# Nanobody substitutions against an XRE family regulator

The target is a DNA-binding XRE family transcriptional regulator from Anaeroplasma bactoclasticum.

Target sequence: MRAGTISSIFIGQRIKDLRKNNNETIKDLSKVLNVSEATIYSWEAGQRIPRLELLVNICNKYHVSLDSFVFYEN

Starting nanobody, numbered sequentially: QVQLVESGGGLVQAGGSLRLSCAASGITSSRTAMAWYRQDPGKQRALVARILSDGSAFYDDSVKGRFTISRDNAKNTVHLQMNSLKPEDTAVYYCNAYDFSTPRFYWGQGTQVTVSS

A model of the two together, with the target as the first chain:
């Protein structure tokens, strides 16, 4: 895993981007991850970061690496 | 400015092969996942294969063992080698990039693949 910083804003935007690219509503993703729609909204707004278990589930679902998904750094 | 340009589509007989290429400009490969999607008539685009900047790849089950995605980071190109083609592989194939740094998706214009029986 490459060293870097974490940005709740970038993580939230990445969730929104991946969800929309997969043609999923917030309701769709909330059912898949077994969390409330309000939780998805808070993540996508950058107000909260999903806990590690959910970050892994999101990355597996969308077939992206956790390193690229989580970190904001060159 | 990011641009993705696909090539290599066409008409081929069942059992044949095609190699799709996507030339990307304006992308840094260290922060970008590249992919091929396909769109069947009347349906939404679906992921066929994705390749990450470290070279790890994912394939939809329907193409595993027949298709191979590869990338050349120095040239900012991605390829899809399509072997053992079937009529059900007929679709418009799109190159796709996700730059995690911006973050933003980018799409190509698409290239038609037609597999005749």
């Amino acid at each position: 895993m490459r060293a870097g910083t974490i940005s709740s804003i970038f993580i939230g935007q990445r969730i929104k981007d991946l969800r929309k690219n997969n043609n999923e509503t917030i309701k769709d993703l909330s059912k898949v991850l077994n969390v409330s729609e309000a939780t998805i909204y808070s993540w996508e707004a950058g107000q909260r970061i999903p806990r590690l278990e959910l970050l892994v589930n999101i990355c597996n679902k969308y077939h992206v690496s956790l390193d690229s998904f989580v970190f904001y750094e060159n | 400015q990011v641009q993705l340009v696909e090539s290599g589509g066409g008409l081929v007989q069942a059992g044949g092969s095609l190699r799709l290429s996507c030339a990307a400009s304006g992308i840094t490969s260290s922060r970008t996942a590249m992919a091929w999607y396909r769109q069947d008539p009347g349906k939404q685009r679906a992921l066929v294969a994705r390749i990450l900047s470290d070279g790890s790849a994912f394939y939809d089950d329907s193409v595993k063992g027949r298709f191979t995605i590869s990338r050349d980071n120095a040239k900012n190109t991605v390829h899809l080698q399509m072997n053992s083609l079937k009529p059900e592989d007929t679709a418009v194939y799109y190159c796709n990039a996700y730059d995690f740094s911006t973050p933003r998706f980018y799409w190509g214009q698409g290239t038609q693949v037609t597999v005749s029986s």

Every structure and binding outcome here is computed, and none comes from a measurement.

## Mutant 1: Arg31His

Problem: The starting nanobody is the first parent, the design to beat. Its Arg31, in CDR1, grazes target Glu73. Say whether Arg31His raises predicted binding.

Solution: It doesn't; predicted binding is about flat, and the parent stays. His31 only brushes target Asp67, Ser68 and Glu73, so neither side chain seems to contribute much in this setting.

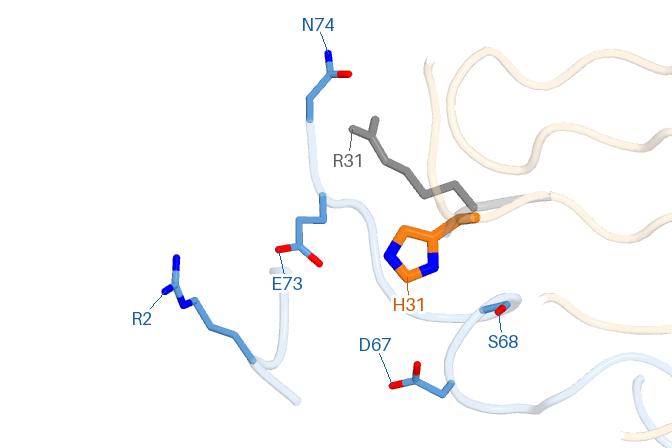
Arg31His, with the old side chain gray, the new one orange, and target Arg2, Asp67, Ser68, Glu73 and Asn74 blue. Here and below, any dashes link polar atoms that lie close in one sampled model; the discussion ignores those that don't recur across predictions.

## Mutant 2: Phe100Ile

Problem: Phe100 in CDR3 nestles against target Arg14, Val64, Ser68 and Phe69, and its backbone hydrogen-bonds to Arg14. Which direction does modelled binding move with Phe100Ile?

Solution: Sharply downward, so Phe100 is kept. No reliable bound arrangement emerges. A smaller, β-branched side chain probably cannot fill the space that the flat ring occupies.

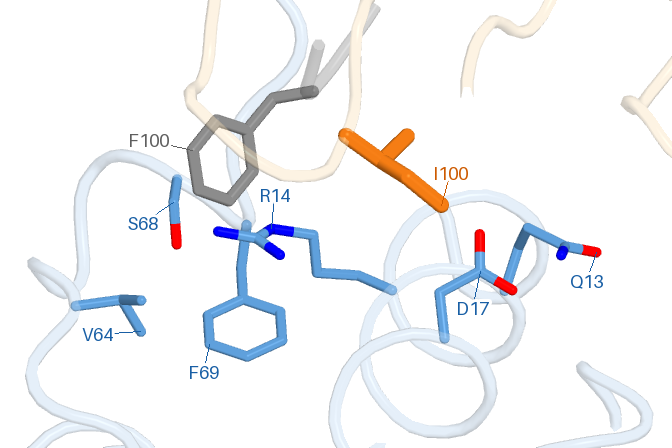
Phe100Ile among target Arg14, Val64, Ser68 and Phe69.

## Mutant 3: Arg50Phe

Problem: Arg50 in CDR2 hydrogen-bonds to the backbone of target Tyr62. True or false: Arg50Phe is predicted to outperform the parent in binding.

Solution: False; it is predicted to underperform badly and is dropped. Its placement on the target is uncertain. A phenyl ring cannot donate a hydrogen bond, which may explain the loss.

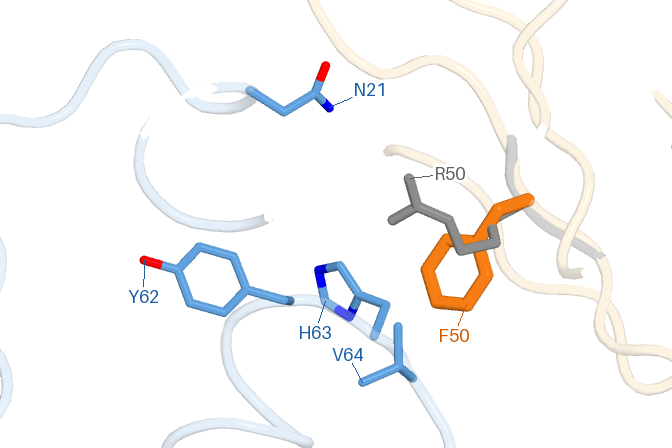
Arg50Phe overlaid on the parent's pose, near target Tyr62, His63 and Val64.

## Mutant 4: Ser30Phe/Leu52Lys/Phe100Leu

Problem: Ser30 in CDR1 has no consistent partner, Leu52 in CDR2 rests on target Val64 and Ser65, and Phe100 meets target Arg14, Val64, Ser68 and Phe69. Should Ser30Phe/Leu52Lys/Phe100Leu go into affinity maturation?

Solution: No; it seems to undermine predicted binding severely, leaving no convincing complex. Adding a charge beside target Val64 and removing the binder's ring could both hurt, but their effects cannot be separated here.

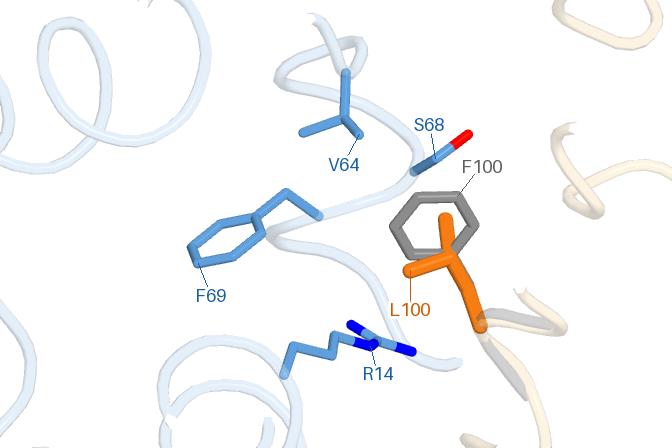
Phe100Leu overlaid on the parent's pose, with target Arg14, Val64, Ser68 and Phe69.

## Mutant 5: Phe58Leu/Asn96Tyr/Phe100Gln

Problem: Phe58 in CDR2 lies against target His63. In CDR3, Asn96 skims target Asn21, and Phe100 occupies the patch around target Phe69. True or false: relative to the parent, Phe58Leu/Asn96Tyr/Phe100Gln is expected to favor binding.

Solution: False; it is expected to disfavor binding strongly, and the parent stands. The mutant has no dependable pose. Polar glutamine plausibly suits that largely nonpolar patch poorly, though the other substitutions may share the blame.

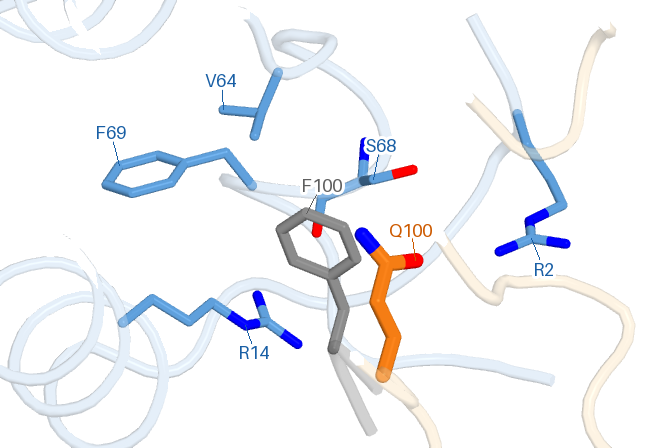
Phe100Gln superposed on the parent's pose, with target Arg14, Val64, Ser68 and Phe69.

## Mutant 6: Arg50Lys/Ser101Asn/Phe105Met

Problem: Binder Arg50 bonds to the backbone of target Tyr62. In CDR3, Ser101 grazes target Phe10 and Arg14, while Phe105 covers target Asp17, Leu18 and Asn21. Say whether Arg50Lys/Ser101Asn/Phe105Met raises predicted binding.

Solution: It does, by a large margin, and this mutant becomes the parent. Lys50 keeps the backbone bond and also leans on target His63. Asn101 reaches target Tyr72 and Glu73, hydrogen-bonding to the latter's backbone. Met105 retains only target Asn21, but binder Tyr98 now meets target Leu18, and binder Trp107 meets target Asn21. The wider reach and the repacking may both help, and no single substitution can take the credit.

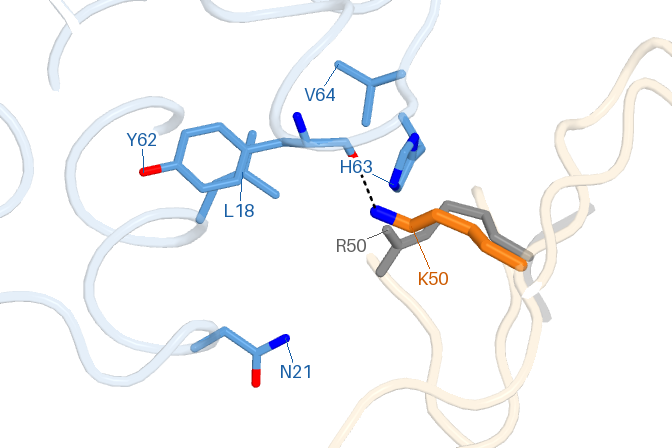
Arg50Lys beside target Tyr62, His63 and Val64.

## Mutant 7: Phe58Gln/Tyr98Phe/Pro103Ala

Problem: Binder Phe58 touches target His63. In CDR3, Tyr98 lies along target Arg14, Asp17 and Leu18, hydrogen-bonding to Asp17, and Pro103 rests on target Gln13 and Arg14. Which direction does computed binding move with Phe58Gln/Tyr98Phe/Pro103Ala?

Solution: Steeply downward, so none is adopted. The new contacts cannot be read reliably. An aromatic ring, a hydroxyl and proline's rigidity disappear together, and any of them might matter.

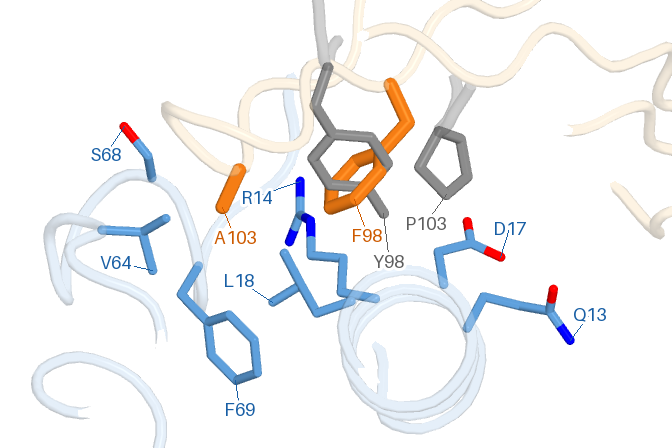
Tyr98Phe/Pro103Ala near target Gln13, Arg14, Asp17 and Leu18.

## Mutant 8: Phe58Leu

Problem: The ring of binder Phe58 sits against target His63. True or false: Phe58Leu alone would beat the parent in predicted binding.

Solution: False; it would fall far short and is set aside. No trustworthy complex is predicted. Leucine is also hydrophobic, which suggests that the target histidine needs a broad, flat partner.

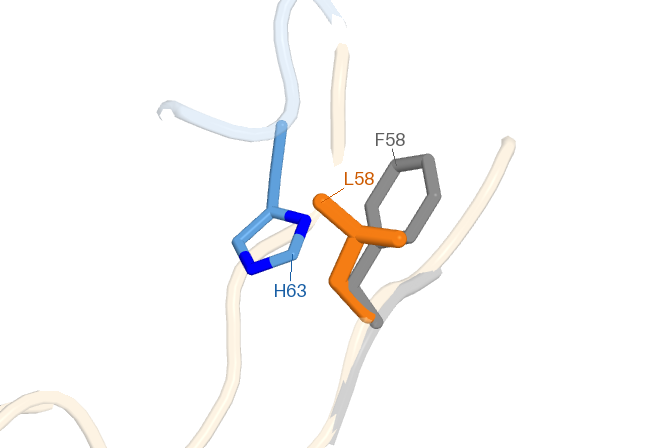
Phe58Leu overlaid on the parent's pose, next to target His63.

## Mutant 9: Arg31Ile/Tyr98Ser/Phe100Leu

Problem: In this parent, Arg31 presses against target Glu73 and forms a salt bridge with it. Binder Tyr98 and Phe100 share target Arg14 and cover the surface from Asp17 and Leu18 to Val64 and Phe69. Should Arg31Ile/Tyr98Ser/Phe100Leu go into affinity maturation?

Solution: No; modelled binding suffers greatly, and the nanobody finds no clear position. Losing a charge pair and two aromatic rings probably strips away too much, though the individual costs are unknown.

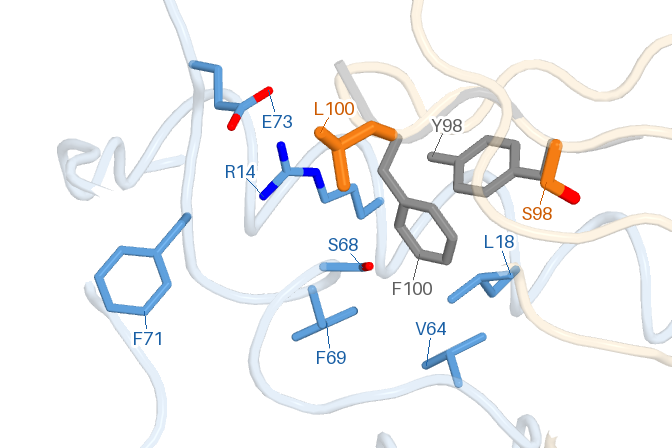
Tyr98Ser/Phe100Leu placed on the parent's pose, near target Arg14, Leu18, Val64 and Phe69.

## Mutant 10: Phe58Tyr

Problem: Binder Phe58 has target His63 as its packing partner. True or false: relative to the parent, Phe58Tyr is predicted to favor binding.

Solution: True. Predicted binding improves, and Tyr58 joins the parent. It still lies against target His63, while binder Arg31 loses its packing against target Glu73. Tyrosine preserves the ring and adds a polar hydroxyl, but no new bond appears, so the contacts leave the gain unexplained.

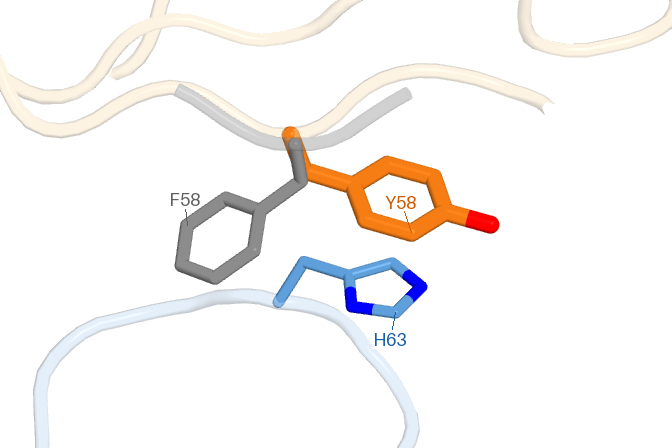
Phe58Tyr beside target His63.

## Mutant 11: Phe100Leu

Problem: Binder Phe100 still contacts target Arg14, Val64, Ser68 and Phe69, with a backbone hydrogen bond to Arg14. Say whether Phe100Leu alone raises computed binding.

Solution: It doesn't; it lowers it greatly, and Phe100 remains. Leu100 keeps the same partners and the backbone bond. Binder Arg31 even regains its packing with target Glu73, and the backbone of binder Arg45 bonds to target Asn23. These contacts do not explain the drop. Leucine may touch the same residues while filling the space between them less well.

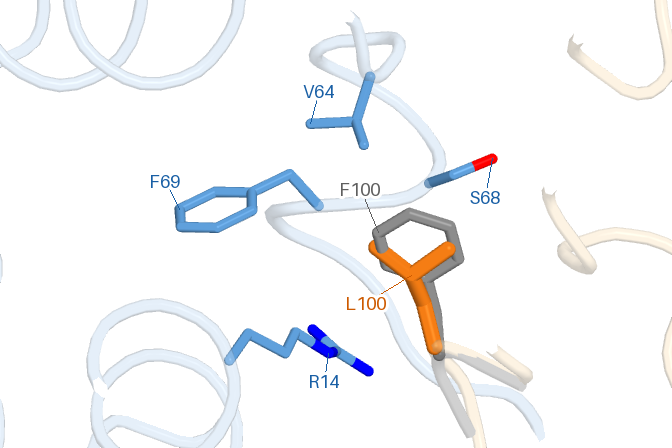
Phe100Leu among target Arg14, Val64, Ser68 and Phe69.

## Mutant 12: Lys50Asn

Problem: Binder Lys50 bonds to the backbone of target Tyr62 and runs alongside His63. Which way does predicted binding move with Lys50Asn?

Solution: Far downward, so Lys50 stays. The bound geometry becomes uncertain. Asparagine can donate hydrogen bonds, but it is neutral and probably too short to reach the target backbone.

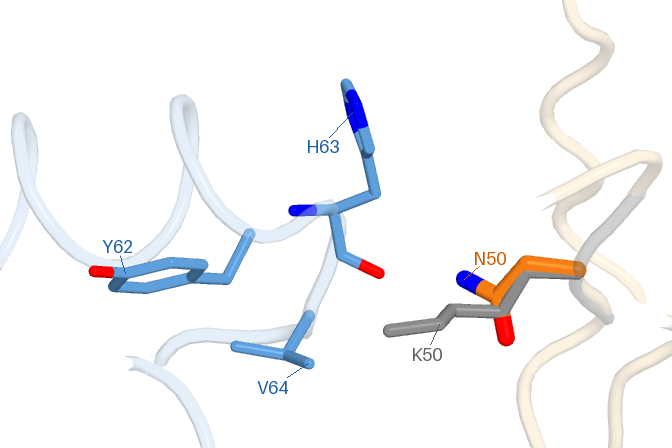
Lys50Asn superposed on the parent's pose, near target Tyr62, His63 and Val64.

## Mutant 13: Asn101Asp

Problem: Binder Asn101 rests against target Tyr72 and Glu73, bonding to the Glu73 backbone. True or false: Asn101Asp would outperform the parent in modelled binding.

Solution: False; the two would roughly tie, and Asn101 is retained. Asp101 keeps the backbone bond and trades the packing for a salt bridge to target Arg14. Binder Arg31 gains hydrogen bonds to the backbones of target Ser68 and Phe71, but loses its salt bridge to target Asp67 and approaches the like-charged Arg14. The gains and losses appear to cancel.

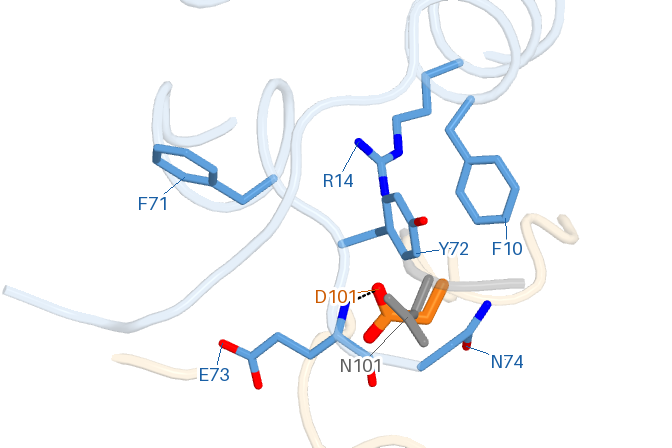
Asn101Asp with target Arg14, Phe71, Tyr72 and Glu73.

## Mutant 14: Tyr98Pro

Problem: Binder Tyr98 spans Arg14, Asp17 and Leu18 on a target helix, hydrogen-bonding to Asp17. Should Tyr98Pro go into affinity maturation?

Solution: No; it is predicted to weaken binding drastically, and no credible pose remains. Proline has neither the aromatic ring nor the hydroxyl, and its constrained backbone may also distort CDR3.

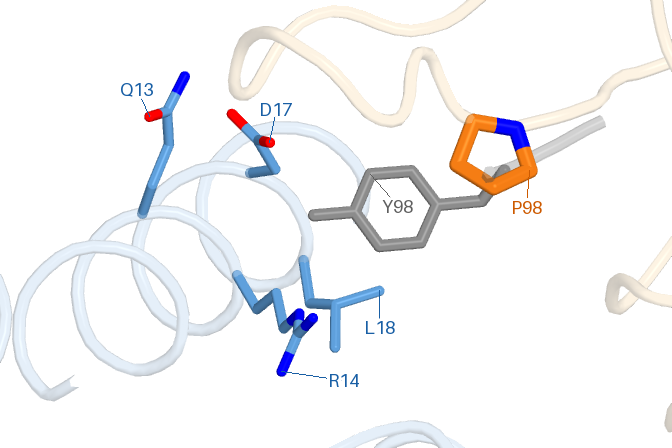
Tyr98Pro overlaid on the parent's pose, beside target Gln13, Arg14, Asp17 and Leu18.

## Mutant 15: Ala33Asp

Problem: Ala33 in CDR1 makes no lasting contact with the target. True or false: relative to the parent, Ala33Asp is expected to favor binding.

Solution: True. Predicted binding rises, and Asp33 is carried forward. It only brushes target His63 and Val64, but other binder residues gain contacts. Arg31 bonds to the backbone of target Arg2 and settles against Asp67, while Lys50 adds a bond to the backbone of target His63. The benefit may be indirect, with the carboxylate helping to position these positive side chains.

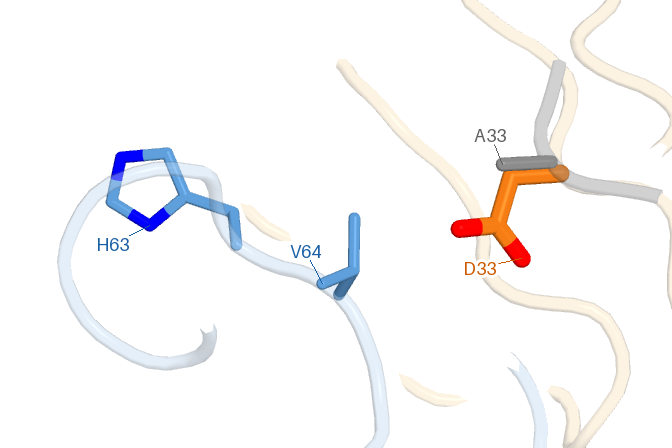
Ala33Asp near target His63 and Val64.

## Mutant 16: Arg31Pro/Phe100Leu/Pro103Glu

Problem: Binder Arg31 now forms salt bridges with target Asp67 and Glu73 and also contacts Arg2 and Ser68. Binder Phe100 sits between target Arg14 and Phe69, and Pro103 meets target Gln13 and Arg14. Say whether Arg31Pro/Phe100Leu/Pro103Glu raises predicted binding.

Solution: It doesn't; it lowers it severely, and the parent is unchanged. No reliable interface emerges. Phe100Leu was costly alone and could account for much of this, though losing the salt bridges may add to it.

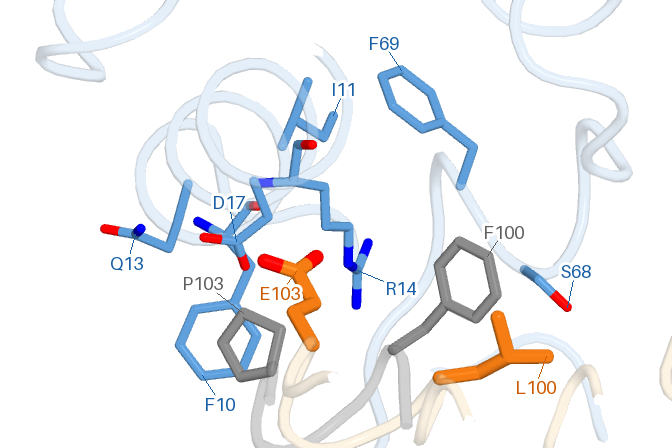
Phe100Leu/Pro103Glu placed on the parent's pose, near target Gln13, Arg14, Asp17 and Phe69.

## Mutant 17: Lys50Phe/Leu52Tyr/Ser53Gly

Problem: In CDR2, Lys50 bonds to the backbones of target Tyr62 and His63, Leu52 leans on target Val64, and Ser53 skims target Ser68. Which direction does computed binding move with Lys50Phe/Leu52Tyr/Ser53Gly?

Solution: A long way downward, so the mutant is discarded. It cannot be placed with confidence. Phe50 again removes a hydrogen-bond donor, a likely cause, although a bulkier Tyr52 or a more flexible Gly53 could contribute.

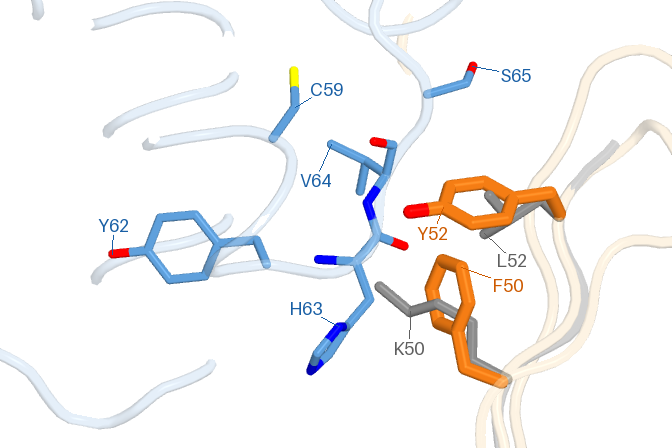
Lys50Phe/Leu52Tyr overlaid on the parent's pose, with target Tyr62, His63, Val64 and Ser65.

## Mutant 18: Lys50Trp

Problem: Binder Lys50 lies against target His63 and bonds to its backbone and that of Tyr62. True or false: Lys50Trp is predicted to bind better than the parent.

Solution: False; it is predicted to underperform, and Lys50 is kept. The nanobody docks differently, with Trp50 against target Glu37, Ala38 and Tyr41. The bulky indole probably fits poorly where the slender lysine sat, and the alternative site does not appear to compensate.

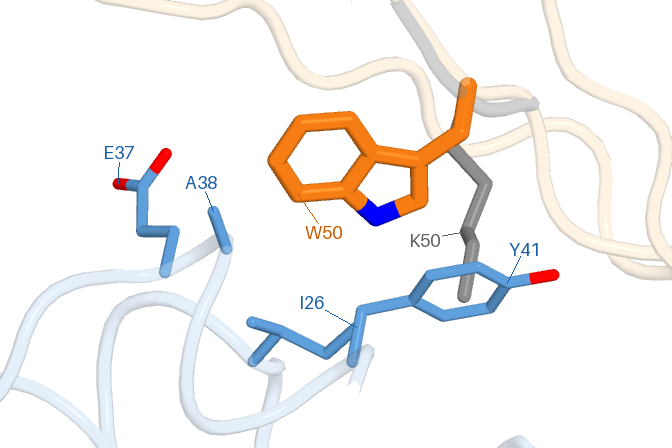
Lys50Trp with the parent overlaid on the mutant's pose, near target Glu37, Ala38 and Tyr41.

## The resulting nanobody

The best design overall is mutant 15, which carries Ala33Asp/Arg50Lys/Phe58Tyr/Ser101Asn/Phe105Met. It is predicted to bind far better than the start, with a confidently modelled interface.

Final sequence: QVQLVESGGGLVQAGGSLRLSCAASGITSSRTDMAWYRQDPGKQRALVAKILSDGSAYYDDSVKGRFTISRDNAKNTVHLQMNSLKPEDTAVYYCNAYDFNTPRMYWGQGTQVTVSS

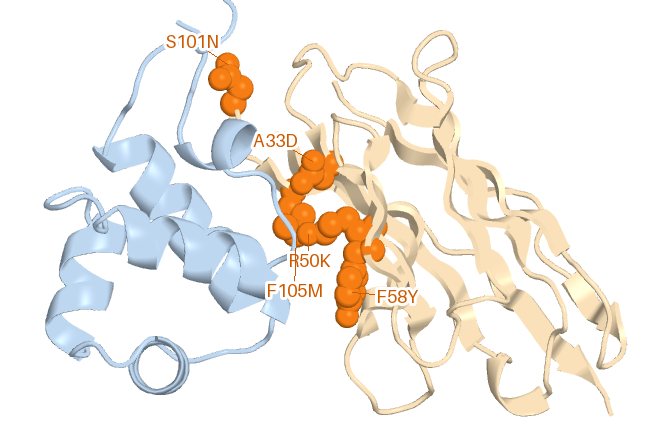
The final complex, with the target pale blue, the nanobody pale orange and the substituted side chains as orange spheres.

## What this target wants from a binder

The predictions favor an aromatic core in CDR3: Phe100 against target Arg14, Val64, Ser68 and Phe69, and Tyr98 along target Arg14, Asp17 and Leu18. In CDR2 they favor a long, slender, positive donor at position 50 for the target backbone at Tyr62 and His63, and an aromatic ring at 58, preferably tyrosine, against that histidine.

Around this core, binder Asp33 seems to support Lys50 and Arg31, the latter pairing with target Asp67 and Glu73. Binder position 101 accepts asparagine or aspartate. Leu52, Pro103 and Met105 supply further packing, though none is tested alone, and framework Tyr37 and Gln44 hydrogen-bond to target Asn21 and Asn23, respectively.

The predictions disfavor aliphatic replacements for the binder's rings at 58 and 100, aromatic or short side chains at 50, and proline at 98. At 58 and 100, shape appears to matter beyond hydrophobicity alone.